# Side-chain replacements in a minibinder against a heavy-metal-associated domain

The target is a heavy-metal-associated domain-containing protein from a Myxococcales bacterium.

Target sequence: MPTIVLNIEGMTCGGCVKAVQNVLGRLEGAEVVEVSVGRAVLRFGSAWGGDSSPAVAAIAKAGFTARVAEPAGDATR

Starting minibinder sequence: SRRRRRNRRRLRRLRRRVERVAPEYFDFHNRILRLHQRAAGGDEEAEDIVEENLDILRDELDEIERRQQNQ

Structure prediction before any mutation:
């Protein structure tokens, strides 16, 4: 099952977590696995091809900035 | 519009509560304010999100104050 991890800038409190959960929960074809301060994990159906653009756009509408998290292996190179 | 003025008043009232009991929510309040300003052109989806976030902020502040009363 494909999952996407997003790093989210600007989240400082529990209210931010709920705000991000709400905008991500409106996405069709994606499942919100978890949201915590600075981070979200989503699961997409294979028809989406792992495209994070709708999730990034939804988070932007809520006033935060999201980027796809780099794999841990990139940090060593 | 009447909707936008109401939301502006809610923002101002919640700002004072944040200053008094929960300054860690300043950044969240500021984000709601910026979204409200961006919606000035009649963007109903943005104003819907503003109202959802105002409800979230109110509920968070109510919870913080309730815990302070129970200590």
């Amino acid at each position: 099952m494909p999952t996407i991890v997003l790093n989210i800038e600007g989240m400082t409190c529990g209210g931010c977590v709920k705000a991000v959960q709400n905008v991500l929960g409106r996405l069709e074809g994606a499942e919100v696995v978890e949201v915590s301060v600075g981070r979200a994990v989503l699961r997409f159906g294979s028809a989406w091809g792992g495209d994070s653009s709708p999730a990034v756009a939804a988070i932007a509408k809520a006033g935060f900035t999201a980027r796809v998290a780099e794999p841990a292996g990139d940090a060593t190179r | 519009s009447r909707r936008r003025r109401r939301n502006r008043r809610r923002l101002r009232r919640l700002r004072r509560r944040v200053e008094r009991v929960a300054p860690e929510y300043f950044d969240f309040h500021n984000r709601i304010l910026r979204l409200h300003q961006r919606a000035a052109g009649g963007d109903e989806e943005a104003e819907d999100i503003v109202e959802e976030n105002l409800d979230i902020l109110r509920d968070e502040l109510d919870e913080i104050e309730r815990r302070q009363q129970n200590q």

All structures are computed, and every verdict on binding is a prediction from the modelled interface rather than a measurement.

## The two contact helices

Trial 1 combines E45R, I49Y and E52T in the binder's third helix and is predicted to weaken binding greatly relative to the parent, the best design so far, which here is the starting sequence. Glu45 forms a salt bridge with target Lys61, whereas Arg45 carries the same charge as that lysine and keeps no lasting contact. Tyr49 rests against Lys61 much as Ile49 does. Thr52 trades a salt bridge to target Arg26 for a hydrogen bond. Removing both acids from a positively charged patch plausibly accounts for the loss, although the bulkier tyrosine may contribute.

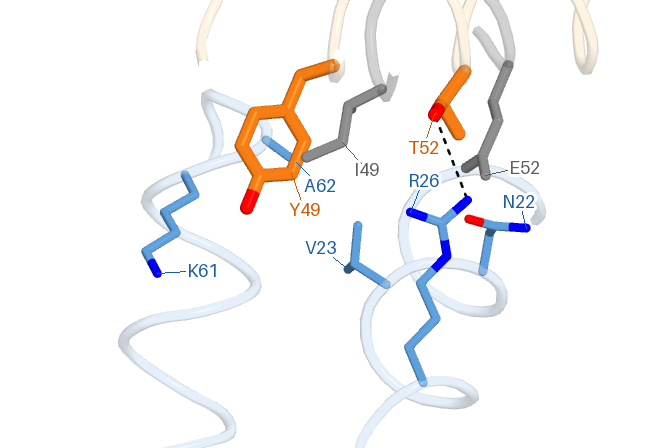
I49Y and E52T near target Arg26 and Lys61, with old side chains in gray, new ones in orange and target residues in blue. In every panel, a dashed line is a polar contact in that particular model; only those that persist from model to model count as bonds in the text.

Trial 2, with Y25I, R31N and I56W, is expected to reduce affinity sharply. In the parent's second helix, Tyr25 lies against target Cys13, while Arg31 contacts target Gly10 and Phe64 and hydrogen-bonds to the backbones of Gly10 and Gly63. In the third helix, Ile56 covers Gly15, Lys18 and Ala19 of a target helix. The variant cannot be placed reliably on the target, so its contacts are unknown. Asparagine may be too short to bridge the loops, and tryptophan too large to sit so close to the helix.

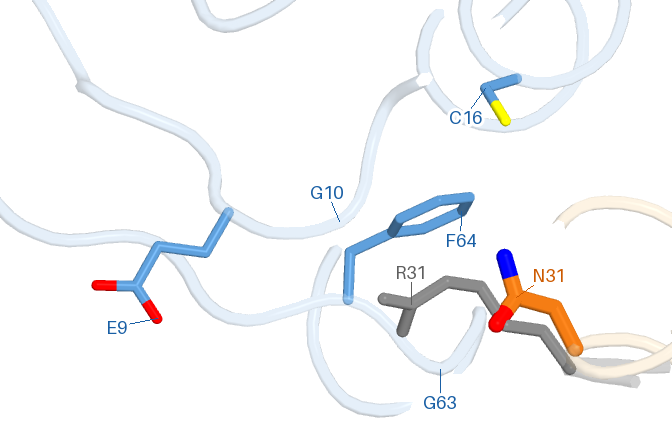
R31N near target Gly10, Gly63 and Phe64, with the variant superposed on the parent's pose.

The variant in trial 3 carries E24P, L35H and I56M and is predicted to bind far worse. Binder Glu24 and Leu35 only graze target Cys13 and Lys61, respectively, so Ile56 is the most engaged residue replaced. Methionine is hydrophobic too, but more flexible and unbranched. No dependable arrangement of the complex emerges, and a proline altering the second helix is another possible cause.

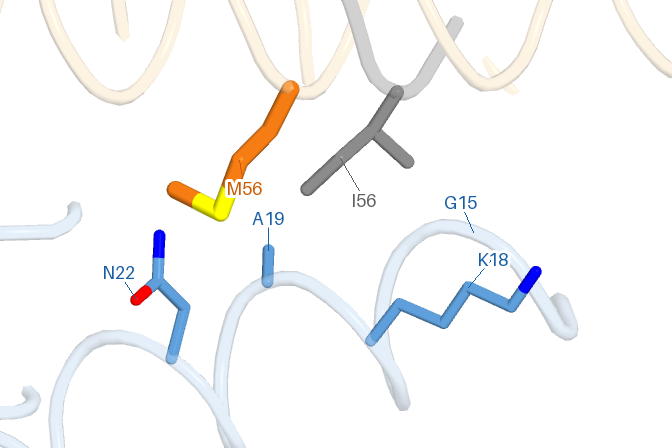
I56M beside target Gly15, Lys18 and Ala19.

In trial 4, R38Q, E45Q and E60L are together predicted to be harmless, though they bring no gain. Gln38 loses the arginine's faint contact with target Ala60, Lys61 and Gly63, and Gln45 no longer engages Lys61. Leu60 still touches target Lys18 but gives up the glutamate's salt bridge to it and the contact with Gly15. The binder also settles differently: among other changes, its Tyr25 moves from target Cys13 to Lys18, and its Ile49 reaches Gly63. These salt bridges therefore seem dispensable when other contacts can rearrange, and the parent is retained.

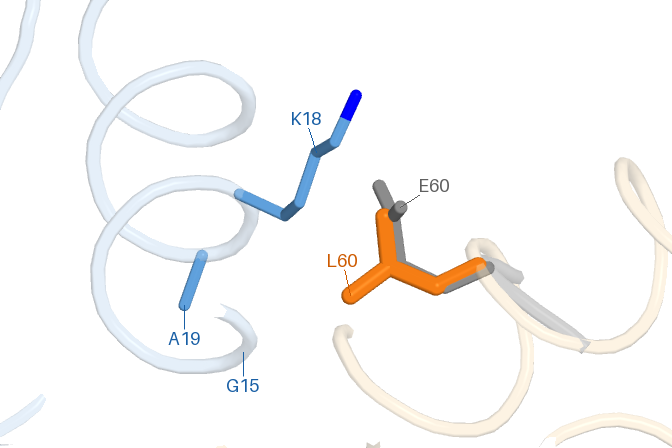
E60L near target Gly15 and Lys18, with the parent superposed on the variant's pose.

## The target's loops and adjoining helix

A large loss of affinity is expected from R31G, N53V and I56D in trial 5. Gly31 has no side chain to reach the target's loops and tends to destabilize a helix. Val53 replaces an asparagine that only brushes target Ala19 and Ala62. Asp56 introduces a charge where isoleucine covers a largely nonpolar surface, a cost that nearby target Lys18 may not repay. These explanations are inferences, since the model finds no reliable binding mode.

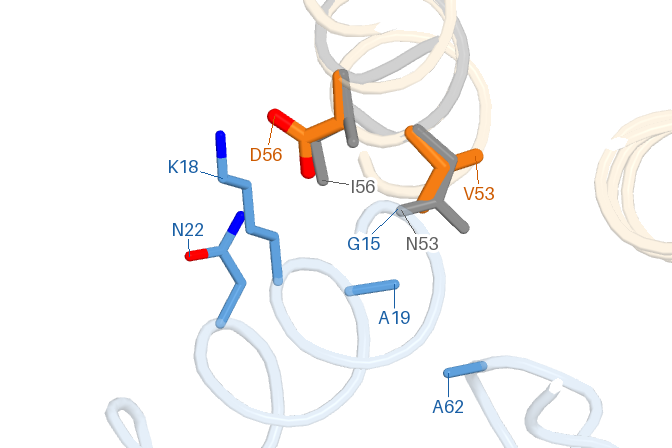
I56D and N53V near target Gly15, Lys18, Ala19 and Ala62, with the variant superposed on the parent's pose.

Trial 6 introduces R31Q, L35A and I56Y, a set predicted to be very harmful. Glutamine can donate hydrogen bonds but lacks the reach of Arg31 toward target Gly10 and Gly63. Alanine shortens a side chain in marginal contact with target Lys61, and tyrosine may crowd the shallow surface at Gly15 and Ala19. The binder's position is again unresolved, and no single replacement can be blamed.

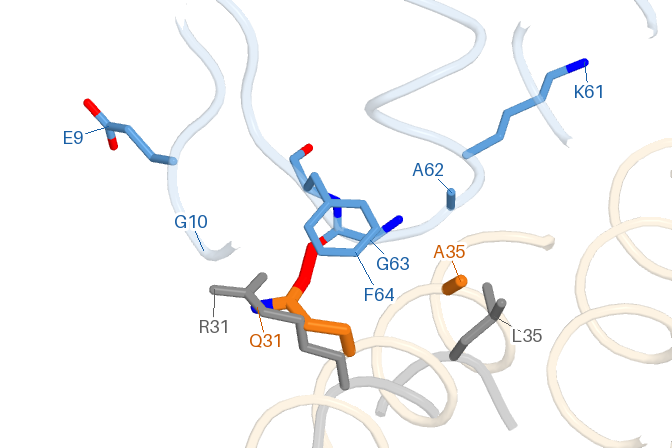
R31Q and L35A near target Gly10, Lys61, Gly63 and Phe64.

With R31K, R38M and I49T, trial 7 is predicted to bind about as well as the parent, which stays in place. Lys31 preserves the contacts with target Gly10 and Phe64 and the hydrogen bond to the Gly63 backbone, losing the one to Gly10. Met38 makes no persistent contact, and Thr49 only skims target Arg26 and Lys61. Arginine's full hydrogen bonding thus appears unnecessary at position 31, perhaps because lysine offers a similar aliphatic stem.

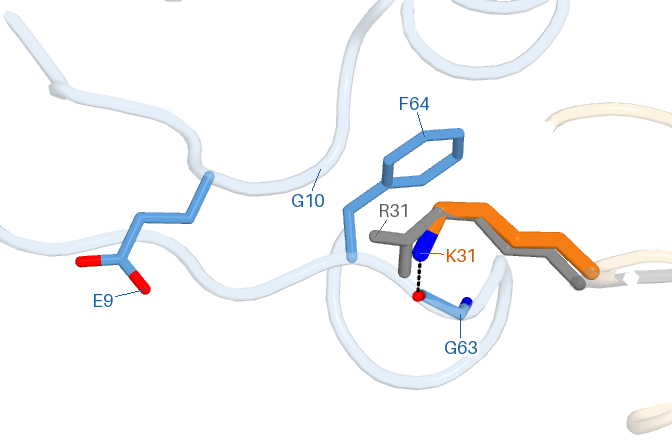
R31K beside target Gly10, Gly63 and Phe64.

Trial 8 joins E24F, Y25I and I56D and is predicted to weaken binding severely. The first two replacements alter the residues facing target Cys13, and the last again puts a carboxylate in place of the isoleucine over Gly15 and Ala19. No trustworthy complex results, even though binder Arg31 is intact. Suspicion grows around position 56, but Y25I also recurs from trial 2.

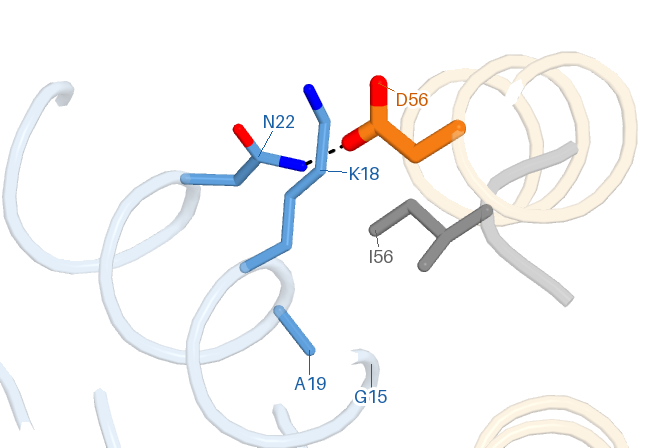
I56D beside target Gly15, Lys18 and Ala19.

Affinity is expected to remain essentially unchanged in trial 9, which makes R31V, L35F and R38Y along the second helix. Val31 gives up the backbone hydrogen bonds and nestles against target Ala19, Ala62 and Phe64. Phe35 reaches target Val23, Lys61 and Ala62, while Tyr38 lies along Lys61 and hydrogen-bonds to its backbone. As the binder repositions, its Asp43 gains a salt bridge to Lys61, but Tyr25 and Phe28 leave target Cys13, and Phe28 also leaves Cys16. Gains and losses appear to cancel, and the replacements are not kept.

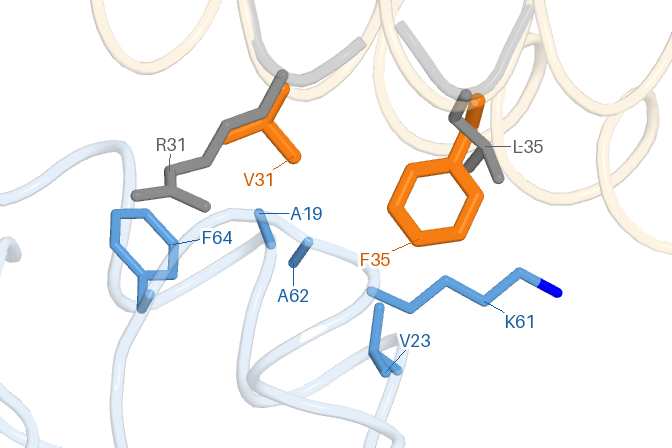
R31V and L35F near target Ala19, Val23, Ala62 and Phe64, with the parent superposed on the variant's pose.

## The charged rim and nonpolar centre

Trial 10 makes the single replacement E60D and is predicted to strengthen binding. Aspartate keeps the salt bridge to target Lys18 while shedding the glutamate's packing against Gly15 and Lys18. Elsewhere, binder Ile49 gains contact with target Val23. The shorter acid may hold the same charge pair with less flexibility to lose, or let the third helix settle better. Whatever the mechanism, the gain belongs to E60D, and this variant becomes the parent.

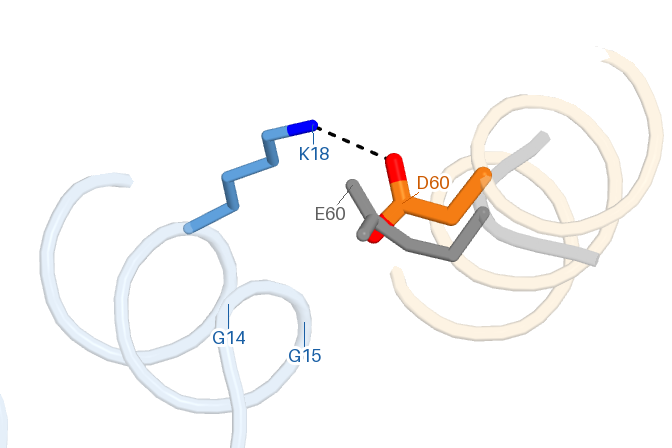
E60D beside target Gly15 and Lys18.

R17M, R31I and D55V, tested in trial 11, are expected to enhance affinity. Ile31 lies against target Gly10, Gly63 and Phe64 without the arginine's hydrogen bonds, and binder Asp60 gains a hydrogen bond to the backbone of target Gly15. Positions 17 and 55 have no sustained contact with the target before or after. A branched hydrocarbon beside the Phe64 ring, sparing the cost of burying a charge, is an attractive explanation, but R31I is not isolated. All three replacements are carried forward.

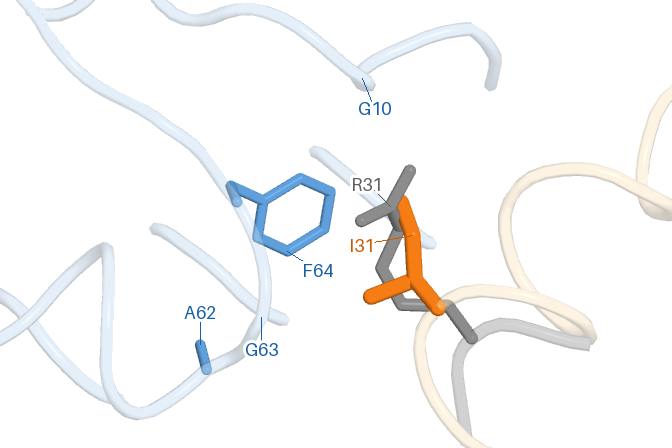
R31I beside target Gly10, Gly63 and Phe64.

Trial 12 applies D27N, F28S and I56W to this new parent and is predicted to bind much worse. Asp27 rests against target Thr12, and asparagine is a conservative substitute. Phe28, however, spreads across target Cys13, Gly15, Cys16 and Ala19, a surface that serine is too small to cover. With Ile56 also exchanged for a bulky ring, the nonpolar centre is probably disrupted from both binder helices, and the model cannot settle on a placement.

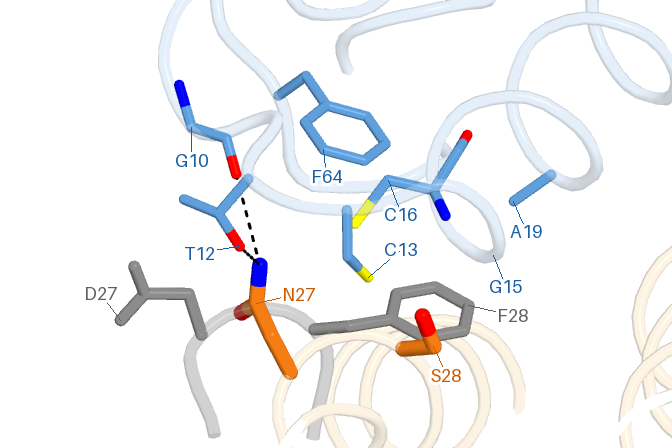
F28S and D27N near target Thr12, Cys13, Gly15, Cys16 and Ala19.

In trial 13, E24Q, F28R and I49V are predicted to be strongly harmful. Glu24 lightly touches target Thr12 and Cys13, and Ile49, which valine shortens only a little, now contacts target Val23, Lys61 and Ala62. The most drastic change is F28R, which substitutes a flexible cation for the ring over the target's cysteines. The docking is uncertain although binder Ile56 remains, suggesting that Phe28 matters in its own right.

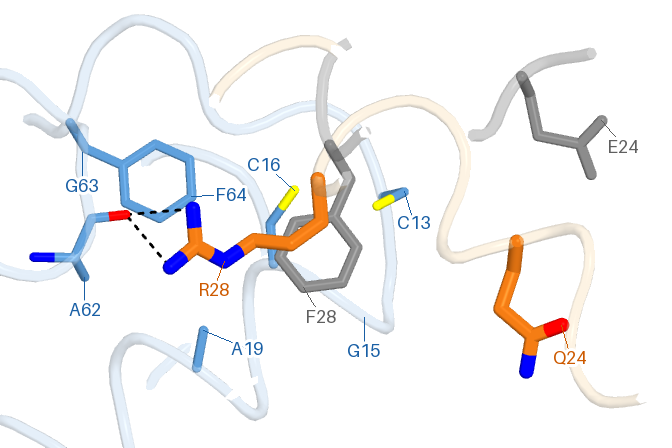
F28R and E24Q near target Cys13, Gly15, Cys16 and Ala19.

## Around the target's Thr12 loop

Trial 14, comprising D27H, I31N and N53I, is expected to reduce affinity markedly. His27 loses hold of target Thr12. Asn31 touches target Gly63 and hydrogen-bonds to its backbone but abandons Gly10 and Phe64, while Ile53 makes firmer contact with Ala19 than the asparagine did. Nearby, binder Ile49 exchanges target Ala62 for Arg26, Glu52 gains a hydrogen bond to target Asn22, and Glu45 loses its packing against Lys61. The new contacts apparently fail to compensate for those lost, notably at Thr12 and Phe64.

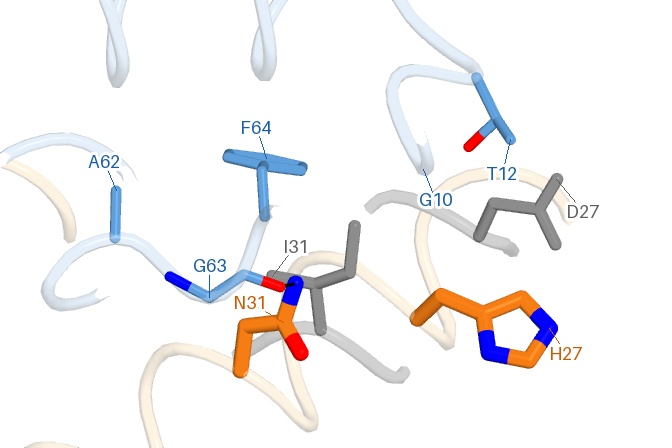
I31N and D27H near target Gly10, Thr12, Gly63 and Phe64.

Binding is predicted to weaken greatly with D27I, E45W and I56L in trial 15. Ile27 alters the residue facing target Thr12, Trp45 cannot form the salt bridge with Lys61, and Leu56 moves the branch point of the side chain over Gly15 and Ala19. The model gives no credible placement. Since even an isomer of isoleucine appears in such a variant, shape may matter at position 56, though the accompanying replacements could be responsible.

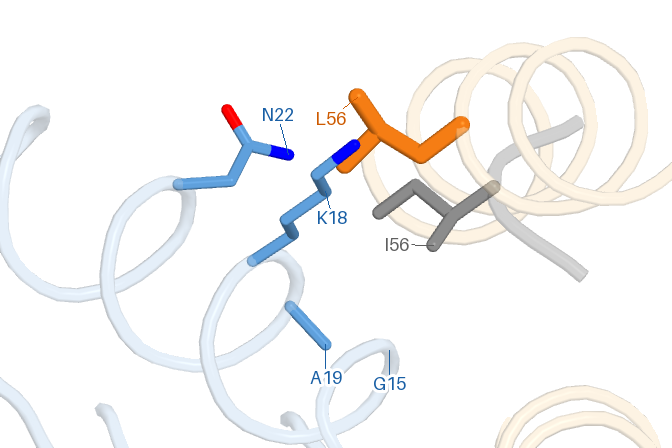
I56L beside target Gly15, Lys18 and Ala19.

Trial 16 brings R4L, D27P and L33V, which are predicted to be helpful and are adopted. Pro27 meets target Thr12 as the aspartate does, now with a rigid, nonpolar ring. Positions 4 and 33 make no stable contact with the target in either design, and binder Ile49 loses its contact with target Ala62. The contacts do not explain the gain. Proline might fix the shape of the early part of the second helix, but its effect cannot be separated from the other two.

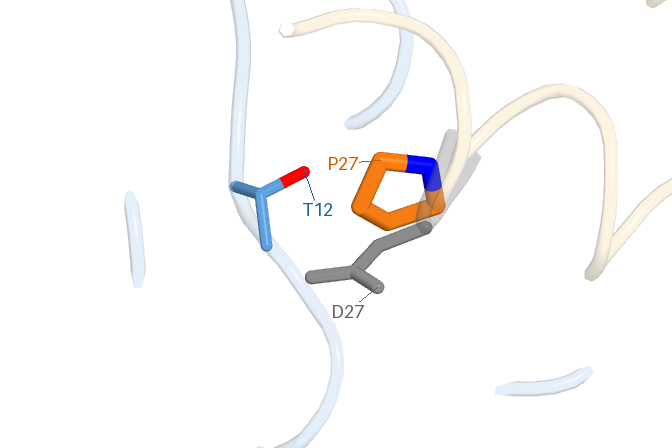
D27P beside target Thr12.

## The interface as a whole

The best design is the variant from trial 16, which carries R4L, R17M, D27P, R31I, L33V, D55V and E60D. It is predicted to bind far better than the starting design, and its interface is modelled with confidence.

Final sequence: SRRLRRNRRRLRRLRRMVERVAPEYFPFHNIIVRLHQRAAGGDEEAEDIVEENLVILRDDLDEIERRQQNQ

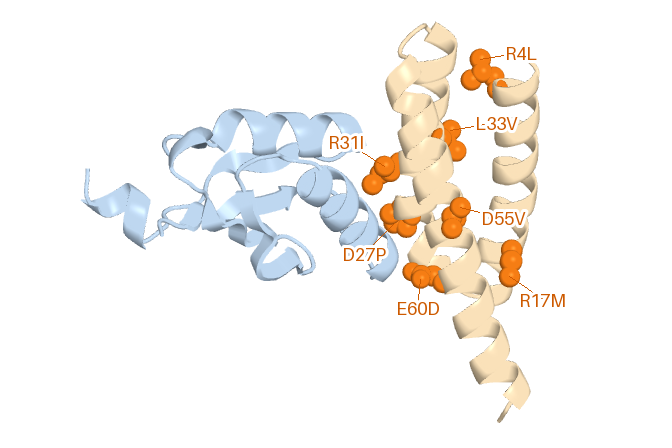
The final complex, with the target in pale blue, the binder in pale orange and side chains that differ from the start as orange spheres.

The predictions favor a nonpolar centre, with binder Phe28 over target Cys13, Gly15, Cys16 and Ala19, and binder Ile56 over Gly15, Lys18 and Ala19. Every variant that replaces either is predicted to bind far worse, although each carries other replacements too. Binder position 31 appears to need hydrocarbon that reaches target Phe64: isoleucine is part of an improved design, and arginine, lysine and valine are accommodated. Binder Tyr25 and Pro27 cover target Cys13 and Thr12, while Leu35 and Ile49 meet target Ala62 and Lys61.

At the rim, the predictions favor acids facing the target's basic residues, with binder Asp60 at Lys18, Glu45 at Lys61 and Glu52 at Arg26. The preference for aspartate over glutamate at position 60 is the only one established in isolation, and the charges at 45 and 60 can be lost together at no evident cost in a rearranged complex. Binder Arg38 hydrogen-bonds to the backbone of target Ala60 in the final design, though earlier parents tolerate its replacement. The predictions argue against small or charged residues at 28, any of the tested departures from isoleucine at 56, glycine or an amide at 31, and removing the acids at 45 and 52 together.